# Minibinder replacements against damage-inducible protein DinB

Target, bacterial DinB: MKEQLPEAWQIHNKMNLLLIDNITDAGMQKTLSARGGRTIYQQLIHIHNVRIQWLEICAKDIFKKYKVLDKEAVVNKKELCNALEGSAKGIEELLSRSWDDAGRVKGFKKGVISFFGYFISHESHHRGNILVTLKQCGEKIPDAVKQGLWEWGK

Starting binder: SLRERLAGMSYAEMVAFLDELAAEGTRAARREQRRTLLILRDIAAEYDAGIPEALSDIDPADVQILAARYGMEDVLDDQ

Computed backbone of the complex, before any changes:
Amino acid sequence: MKEQLPEAWQIHNKMNLLLIDNITDAGMQKTLSARGGRTIYQQLIHIHNVRIQWLEICAKDIFKKYKVLDKEAVVNKKELCNALEGSAKGIEELLSRSWDDAGRVKGFKKGVISFFGYFISHESHHRGNILVTLKQCGEKIPDAVKQGLWEWGK
Amino acid sequence: SLRERLAGMSYAEMVAFLDELAAEGTRAARREQRRTLLILRDIAAEYDAGIPEALSDIDPADVQILAARYGMEDVLDDQ
């Protein structure tokens, strides 16, 4: 049971990385916002930043190892993927620690299982929006990649 | 308006705004923090990747983090 949360979290983060690896640099700049914000790139930075901002509340020792990214800064895909791998490791450590602390999460009263569900729900929401944005902007993603986003653990 | 100011803020600016109120430590400052979180919740209700006229990039996750940061999670329980 304890190992299942870190494992599911790792699988989840790999699905985000799989998607990013298959979006072109031009695709990363696409948005459905008339105002020009909420690019695919900015949504992925936001995902990473939410992880770090929770670490700041829940575990300052873990938080100090990682950095938020500026949504307005220019960063390449490799830098973004490295950030997501790092913040995912931070959240993995937090989930494991919270499990060992009777499921308690500072600032999230429903506990560690619901906290895990919160991250999955939030990041999957953005992933769905990213796929819609790519489709509406004419950016193609291989069918095998879209299938791979549903092949948990493979 | 306060709503318009808040909608234009980054997350870091929101933290700075709320931290100044926290530093005051008065009952009035805490009421203003809670009012601010309610306004941010209303702004975040417009957050959706499919709403092109949204005024802000604030989403419900940002509001939940801010509420947790100041121990005001109950503000978001409106049952």
């Amino acid at each position: 049971m304890k190992e299942q949360l870190p494992e599911a979290w790792q699988i989840h983060n790999k699905m985000n990385l799989l998607l990013i690896d298959n979006i072109t640099d031009a695709g990363m700049q696409k948005t459905l916002s008339a105002r020009g914000g909420r690019t695919i790139y900015q949504q992925l930075i936001h995902i990473h930043n939410v992880r770090i901002q929770w670490l700041e509340i829940c575990a300052k020792d873990i938080f100090k190892k990682y950095k938020v990214l500026d949504k307005e800064a220019v960063v390449n895909k490799k830098e973004l993927c490295n950030a997501l791998e790092g913040s995912a490791k931070g959240i993995e450590e937090l989930l494991s620690r919270s499990w060992d602390d009777a499921g308690r999460v500072k600032g999230f009263k429903k506990g560690v299982i619901s906290f895990f569900g919160y991250f999955i729900s939030h990041e999957s929401h953005h992933r769905g929006n990213i796929l819609v944005t790519l489709k509406q902007c004419g950016e193609k993603i291989p069918d095998a990649v879209k299938q791979g986003l549903w092949e948990w653990g493979k | 308006s306060l709503r318009e100011r808040l909608a234009g803020m980054s997350y870091a600016e929101m933290v700075a705004f709320l931290d100044e109120l926290a530093a005051e430590g008065t009952r009035a400052a805490r009421r203003e923090q809670r009012r601010t979180l309610l306004i941010l919740r209303d702004i975040a209700a417009e957050y959706d990747a499919g709403i092109p006229e949204a005024l802000s990039d604030i989403d419900p996750a940002d509001v939940q983090i801010l509420a947790a940061r100041y121990g005001m999670e109950d503000v978001l329980d409106d049952q």

Each change's effect is inferred from how a model rates the predicted interface, so structures and outcomes alike are computed, not measured.

## Helix 4 and the surrounding contacts

Round 1: how does the binder fare with S56Y/R69N?

Result: It scores far below the starting design, which remains the parent sequence until a variant outscores it. In the parent, loop residue Ser56 makes a backbone hydrogen bond with target Arg38, and Arg69 on helix 4 forms a salt bridge with target Glu56. Neutral asparagine cannot keep that charge pair, but no reliable pose emerges to show which replacement matters.

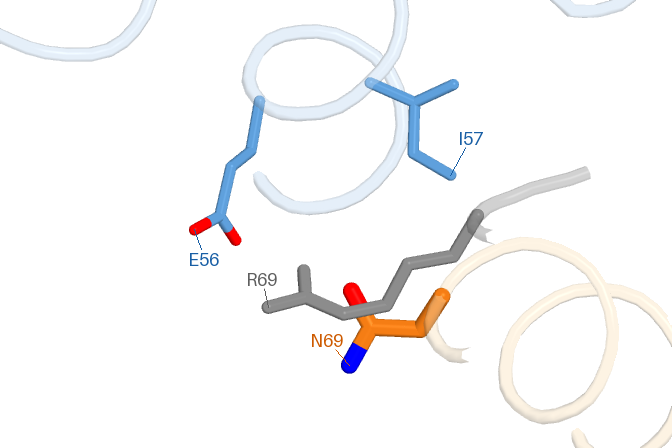
R69N beside target Glu56 and Ile57, with the old side chain gray, the new one orange and target residues blue. Throughout, dashed lines are the polar contacts of just the one model drawn; the text counts only contacts that most of the models share.

Round 2: what does A61L/E73Q do?

Result: The pair scores far below the parent sequence, and its placement is uncertain. Ala61 on helix 4 fits against target Val50 and His122, where leucine may be too bulky. Glu73 on helix 5, which rests on target Gly107, loses its charge too.

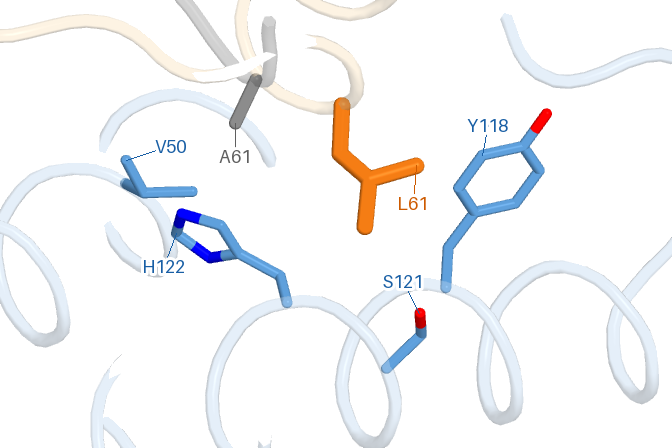
A61L with target Val50, Tyr118 and His122.

Round 3: what follows from Y11R/D59Y/A61S?

Result: This variant scores below the parent, without a dependable pose. Loop residue Asp59 hydrogen-bonds to target His46, His122 and His126, a network that bulky tyrosine is unlikely to reproduce. Position 61 also turns polar, and helix 2 gives up the Tyr11 ring lying against target Gln53.

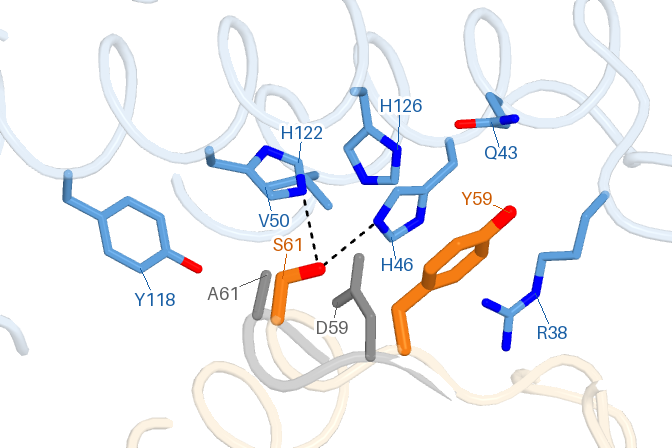
D59Y/A61S with target His46, Val50, His122 and His126.

Round 4: where does Y47Q/D57E/E73T land?

Result: Below the parent, with the binder's position unresolved. Tyr47 on helix 3 lies against target Arg38 and His126, and glutamine lacks its broad ring. Glutamate keeps the charge that Asp57 pairs with target Arg38 but reaches farther, while threonine shortens position 73. Any could contribute.

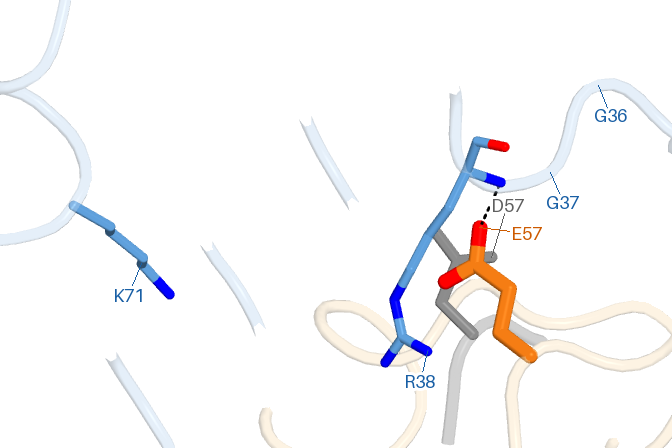
D57E with target Arg38 and Lys71.

Round 5: how does P52D/D59A/A68L compare?

Result: It falls far below the parent and yields no trustworthy pose. Alanine cannot make Asp59's side-chain hydrogen bonds to the target histidines. Leucine may crowd the spot where Ala68 meets target Trp54 and Gly107, and aspartate puts a charge where Pro52 touches target Ser33.

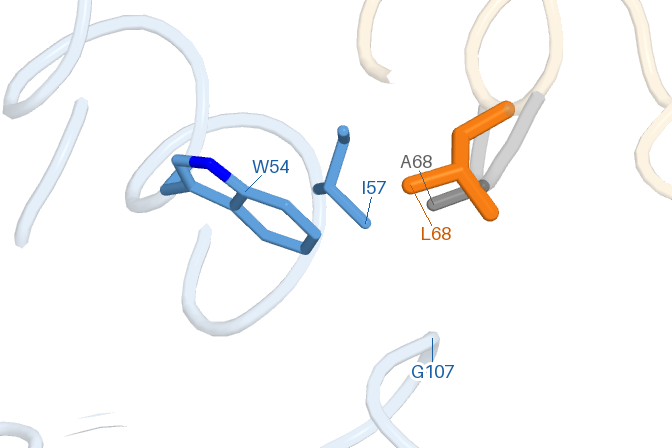
A68L with target Trp54, Ile57 and Gly107.

Round 6: what happens with L55Q/R69E?

Result: The score drops far below the parent's. Loop residue Leu55 only grazes target Arg35, whereas R69E turns the partner of target Glu56 into a like charge. Repulsion is plausible, though there is no reliable structure to confirm it.

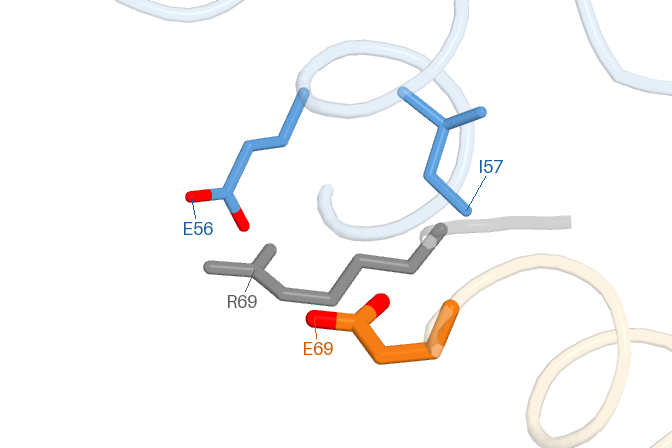
R69E with target Glu56 and Ile57.

Round 7: what is the effect of Y11T/I65S?

Result: The variant scores below the parent and is not placed with confidence. Ile65 on helix 4 nestles against target Val50, Gln53 and Trp54. Serine offers much less surface there, and Tyr11 loses its ring as well, so reduced packing may be responsible.

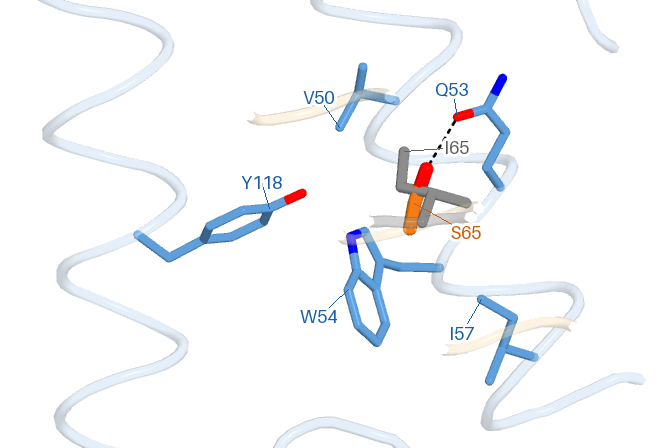
I65S with target Val50, Gln53 and Trp54.

Round 8: how does A54V/A61L perform?

Result: It comes in below the parent, with an uncertain pose. Loop residue Ala54 only brushes target Arg35 and Arg38. Leucine at 61 recurs from round 2 with a different companion, adding to the suspicion that space near target Val50 and His122 is tight.

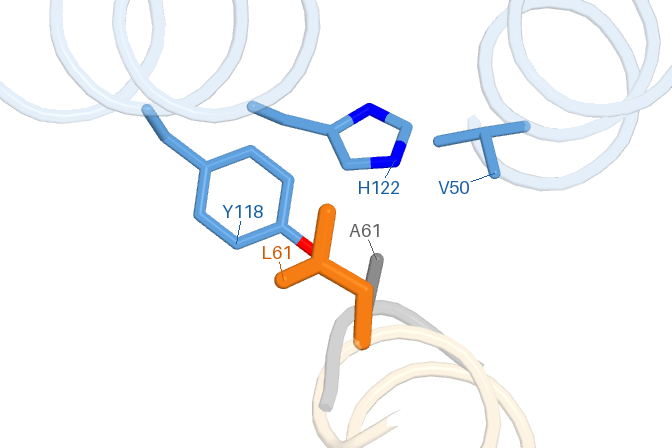
A61L with target Val50, Tyr118 and His122.

Round 9: what comes of I65P/R69L?

Result: A score far below the parent's, and no credible pose. Proline lacks a backbone hydrogen-bond donor and may distort helix 4, while leucine cannot form Arg69's salt bridge with target Glu56.

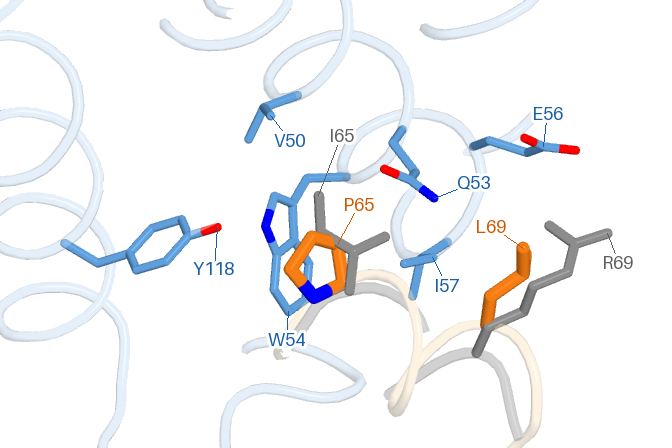
I65P/R69L with target Gln53, Trp54 and Glu56.

## The loop and the helices facing the target

Round 10: how does P52N/I65T fare?

Result: It scores above the parent sequence and takes its place. Thr65 gives up isoleucine's packing on target Val50, but still lies against target Gln53 and Trp54 and adds a hydrogen bond to Gln53. Its branched shape may preserve packing that serine could not. Asn52 only skims target Leu32, Ser33 and Ala34.

Binder Asp62 also gains a hydrogen bond to target Gln53, while binder Tyr47 loses contact with target His126 and binder Asp57 loses its salt bridge to target Arg38. Neither replacement can be credited alone.

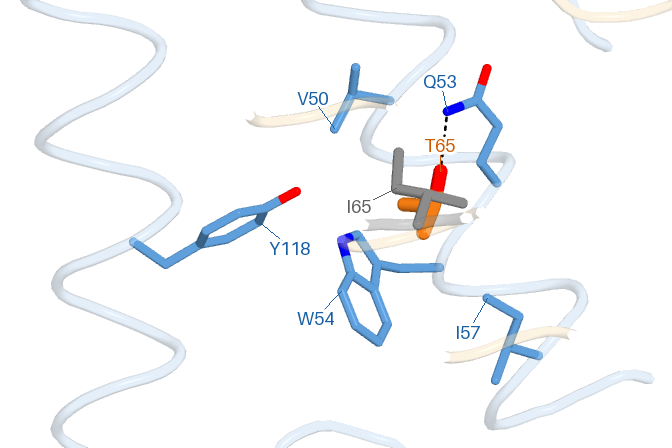
I65T with target Val50, Gln53 and Trp54.

Round 11: what does I58F/A61L do?

Result: This pair scores far below the new parent and has no dependable pose. Loop residue Ile58 hardly reaches target Arg38, but Ala61 now sits against target Val50, Tyr118 and His122. Crowding by leucine fits again, although phenylalanine adds bulk too.

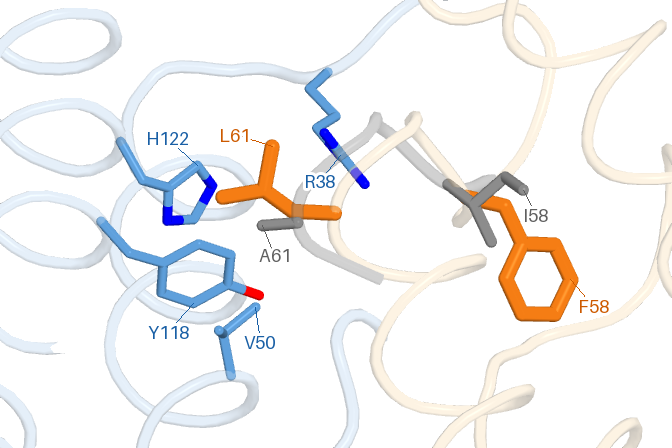
I58F/A61L with target Arg38, Val50, Tyr118 and His122.

Round 12: where does L55I/R69Q land?

Result: Far below the parent, with the pose in doubt. The replacement at 55 is conservative, while glutamine removes the charge of Arg69, which pairs with target Glu56 and leans on target Ile57. Every variant lacking this arginine has scored far lower, suggesting that its charge and reach matter.

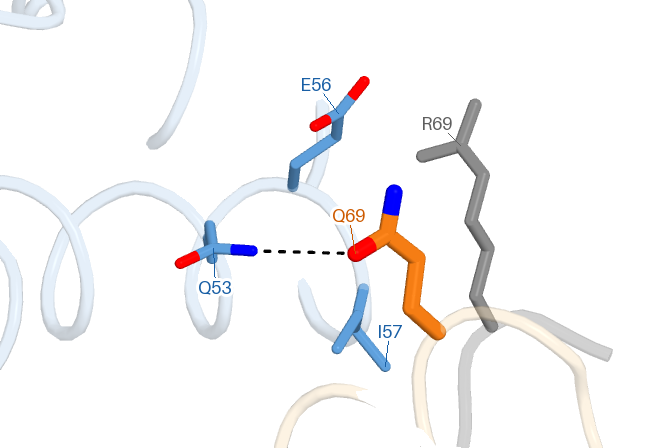
R69Q with target Gln53, Glu56 and Ile57.

Round 13: what happens with Y11F/E73F?

Result: The variant scores far below the parent and cannot be placed reliably. Tyr11, beside target Gln53, loses only its hydroxyl. Glu73 lies against target Gly107 and Lys109, where an acid may suit the nearby positive charge better than a nonpolar ring.

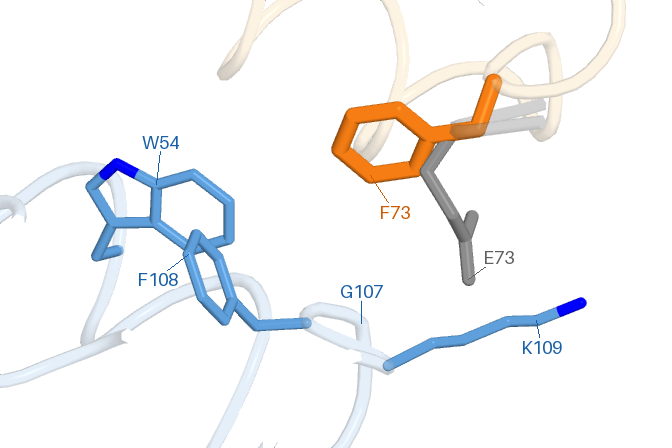
E73F with target Gly107, Phe108 and Lys109.

Round 14: how does L55A/A68G compare?

Result: It scores below the parent, despite a new salt bridge between binder Asp77 and target Lys110. Ala55 grazes target Arg35 as leucine did. Gly68, lacking alanine's methyl group, keeps only faint contact with target Trp54 and Gly107 and may also loosen helix 4.

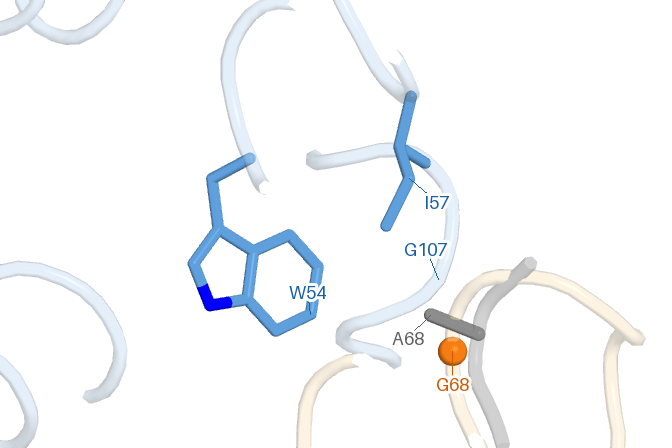
A68G with target Trp54, Ile57 and Gly107.

## Helix 3, the loop and helix 4

Round 15: what follows from D48Y/I51T?

Result: The pair scores below the parent. Tyr48 on helix 3 packs against target His125, which aspartate scarcely reached, but Thr51 loses isoleucine's light contacts with target Leu32, Ser33 and Asn129. Neighboring loop residues gain contacts, while the hydrogen bond from binder Asp62 to target Gln53 disappears. These mixed changes leave the cause unclear.

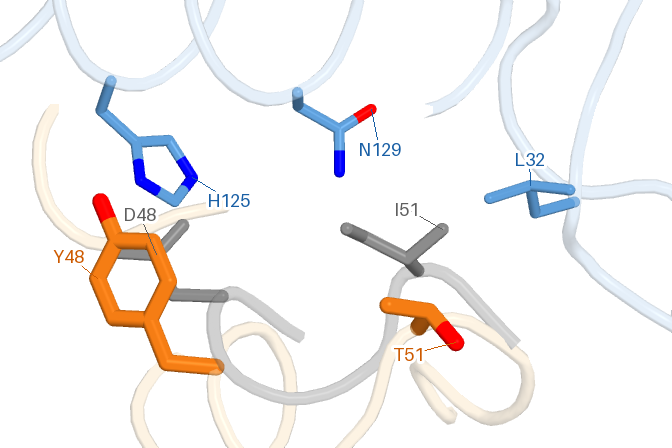
D48Y/I51T with target Leu32, His125 and Asn129.

Round 16: what is the effect of I51D/P60S?

Result: It scores above the parent sequence and is carried forward. Asp51 gains a backbone hydrogen bond to target Arg38, while position 60 makes no lasting target contact before or after. Binder Tyr47 regains target His126, and the backbones of binder Asp48 and Leu55 bond to target His125 and Arg35, respectively. Salt bridges to target Arg35, Arg38 and Lys71 are lost. The loop may be settling differently in response to either replacement.

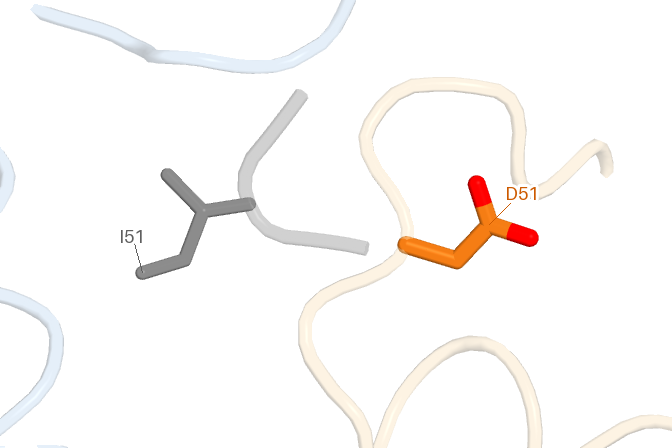
I51D, with the old binder laid onto the new pose and no target residue close enough to draw.

Round 17: how does D48E/Q64E/E73K perform?

Result: It falls far below the parent, with no convincing pose. Gln64 on helix 4 lies against target Trp54, Phe108 and Tyr118, an aromatic patch that may tolerate a negative charge poorly. Position 73 also reverses charge beside target Gly107, and the side chain lengthens at 48, whose backbone bonds to target His125.

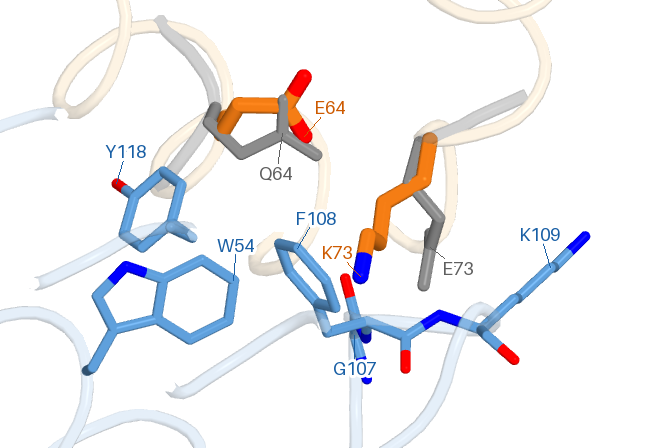
Q64E/E73K laid onto the earlier design's pose, with target Trp54, Gly107, Phe108 and Tyr118.

Round 18: what comes of N52D/A68S?

Result: The score is far below the parent's. Asn52 packs against target Leu32 and shares a backbone hydrogen bond with target Ala34, whereas Asp52 only brushes them. Ser68 keeps alanine's packing and adds a bond to the backbone of target Gly107. However, binder Asp62 and Thr65 lose their hydrogen bonds to target Gln53, and binder Leu55 loses its bond to target Arg35. These losses may outweigh the gains.

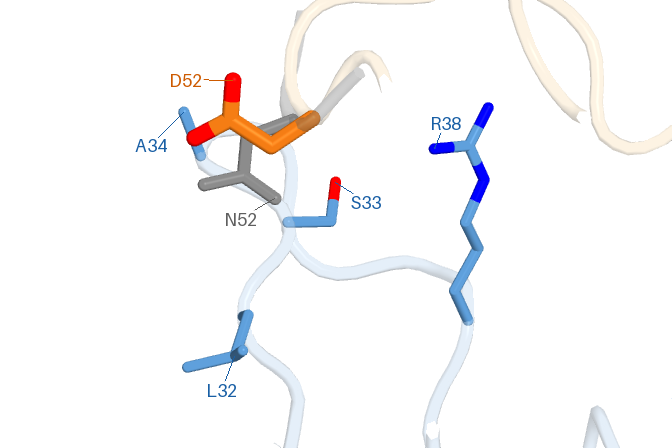
N52D with target Leu32, Ser33, Ala34 and Arg38.

Round 19: how does I43L/D51I/L55E fare?

Result: It scores above the parent sequence and is kept. The restored Ile51 retains the backbone bond to target Arg38, which evidently needs no aspartate, and adds packing against target Arg38, His125 and Asn129. Binder Asn52 trades its bond to target Ala34 for bonds to target Ser33 and Asn129. Glu55 loses the backbone bond to target Arg35, and position 43 on helix 3 has no steady target contact either way. Better loop packing is a plausible explanation, though no replacement is isolated.

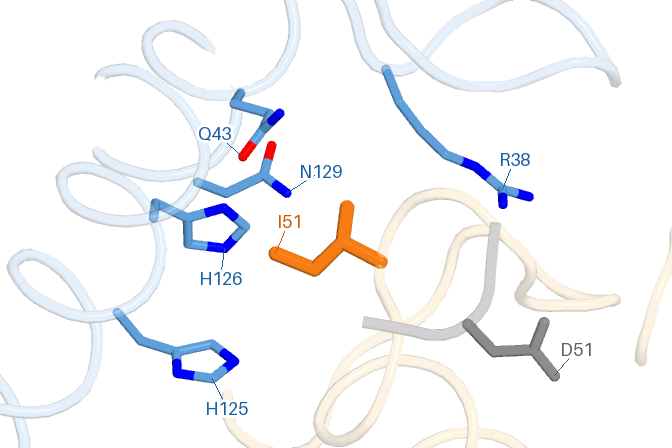
D51I, with the old binder laid onto the new pose, beside target Arg38, His125 and Asn129.

## What DinB wants from a binder

The round 19 design is the best overall, scoring far above the start with a confidently predicted interface. It carries I43L/P52N/L55E/P60S/I65T.

Final binder: SLRERLAGMSYAEMVAFLDELAAEGTRAARREQRRTLLILRDLAAEYDAGINEAESDIDSADVQTLAARYGMEDVLDDQ

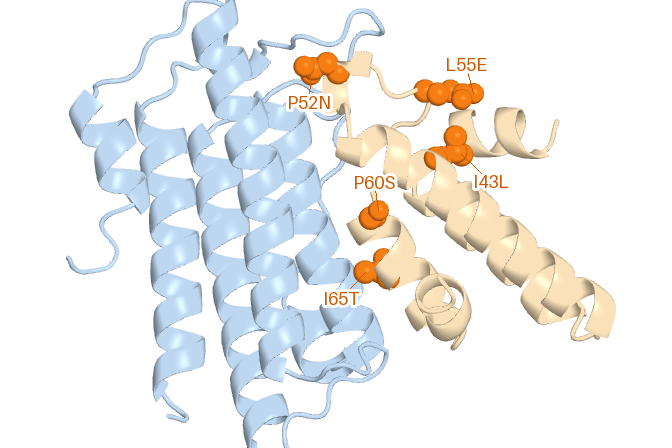
The whole final complex, with the target pale blue, the binder pale orange and side chains that differ from the start as orange spheres.

Every round combines replacements, so preferences at single positions remain inferences. In the binder's loop, the predictions favor Asp59 hydrogen-bonding to target His46, His122 and His126, with Asp57 and several backbone groups engaging target Arg38. They also favor nonpolar Ile51 against target His125 and Asn129, neutral, polar Asn52 beside it, and the Tyr47 ring of helix 3 against target His126.

On helix 4, they favor small alanines at 61 and 68, neutral Gln64 against the target's aromatic patch, Asp62 and branched Thr65 bonding to target Gln53, and positive Arg69 opposite target Glu56. Binder Tyr11 and Glu73 appear worth keeping on either side.

The predictions argue against leucine at 61 or 68, glycine at 68, proline at 65, acids at 52 or 64, and any loss of Asp59 or Arg69.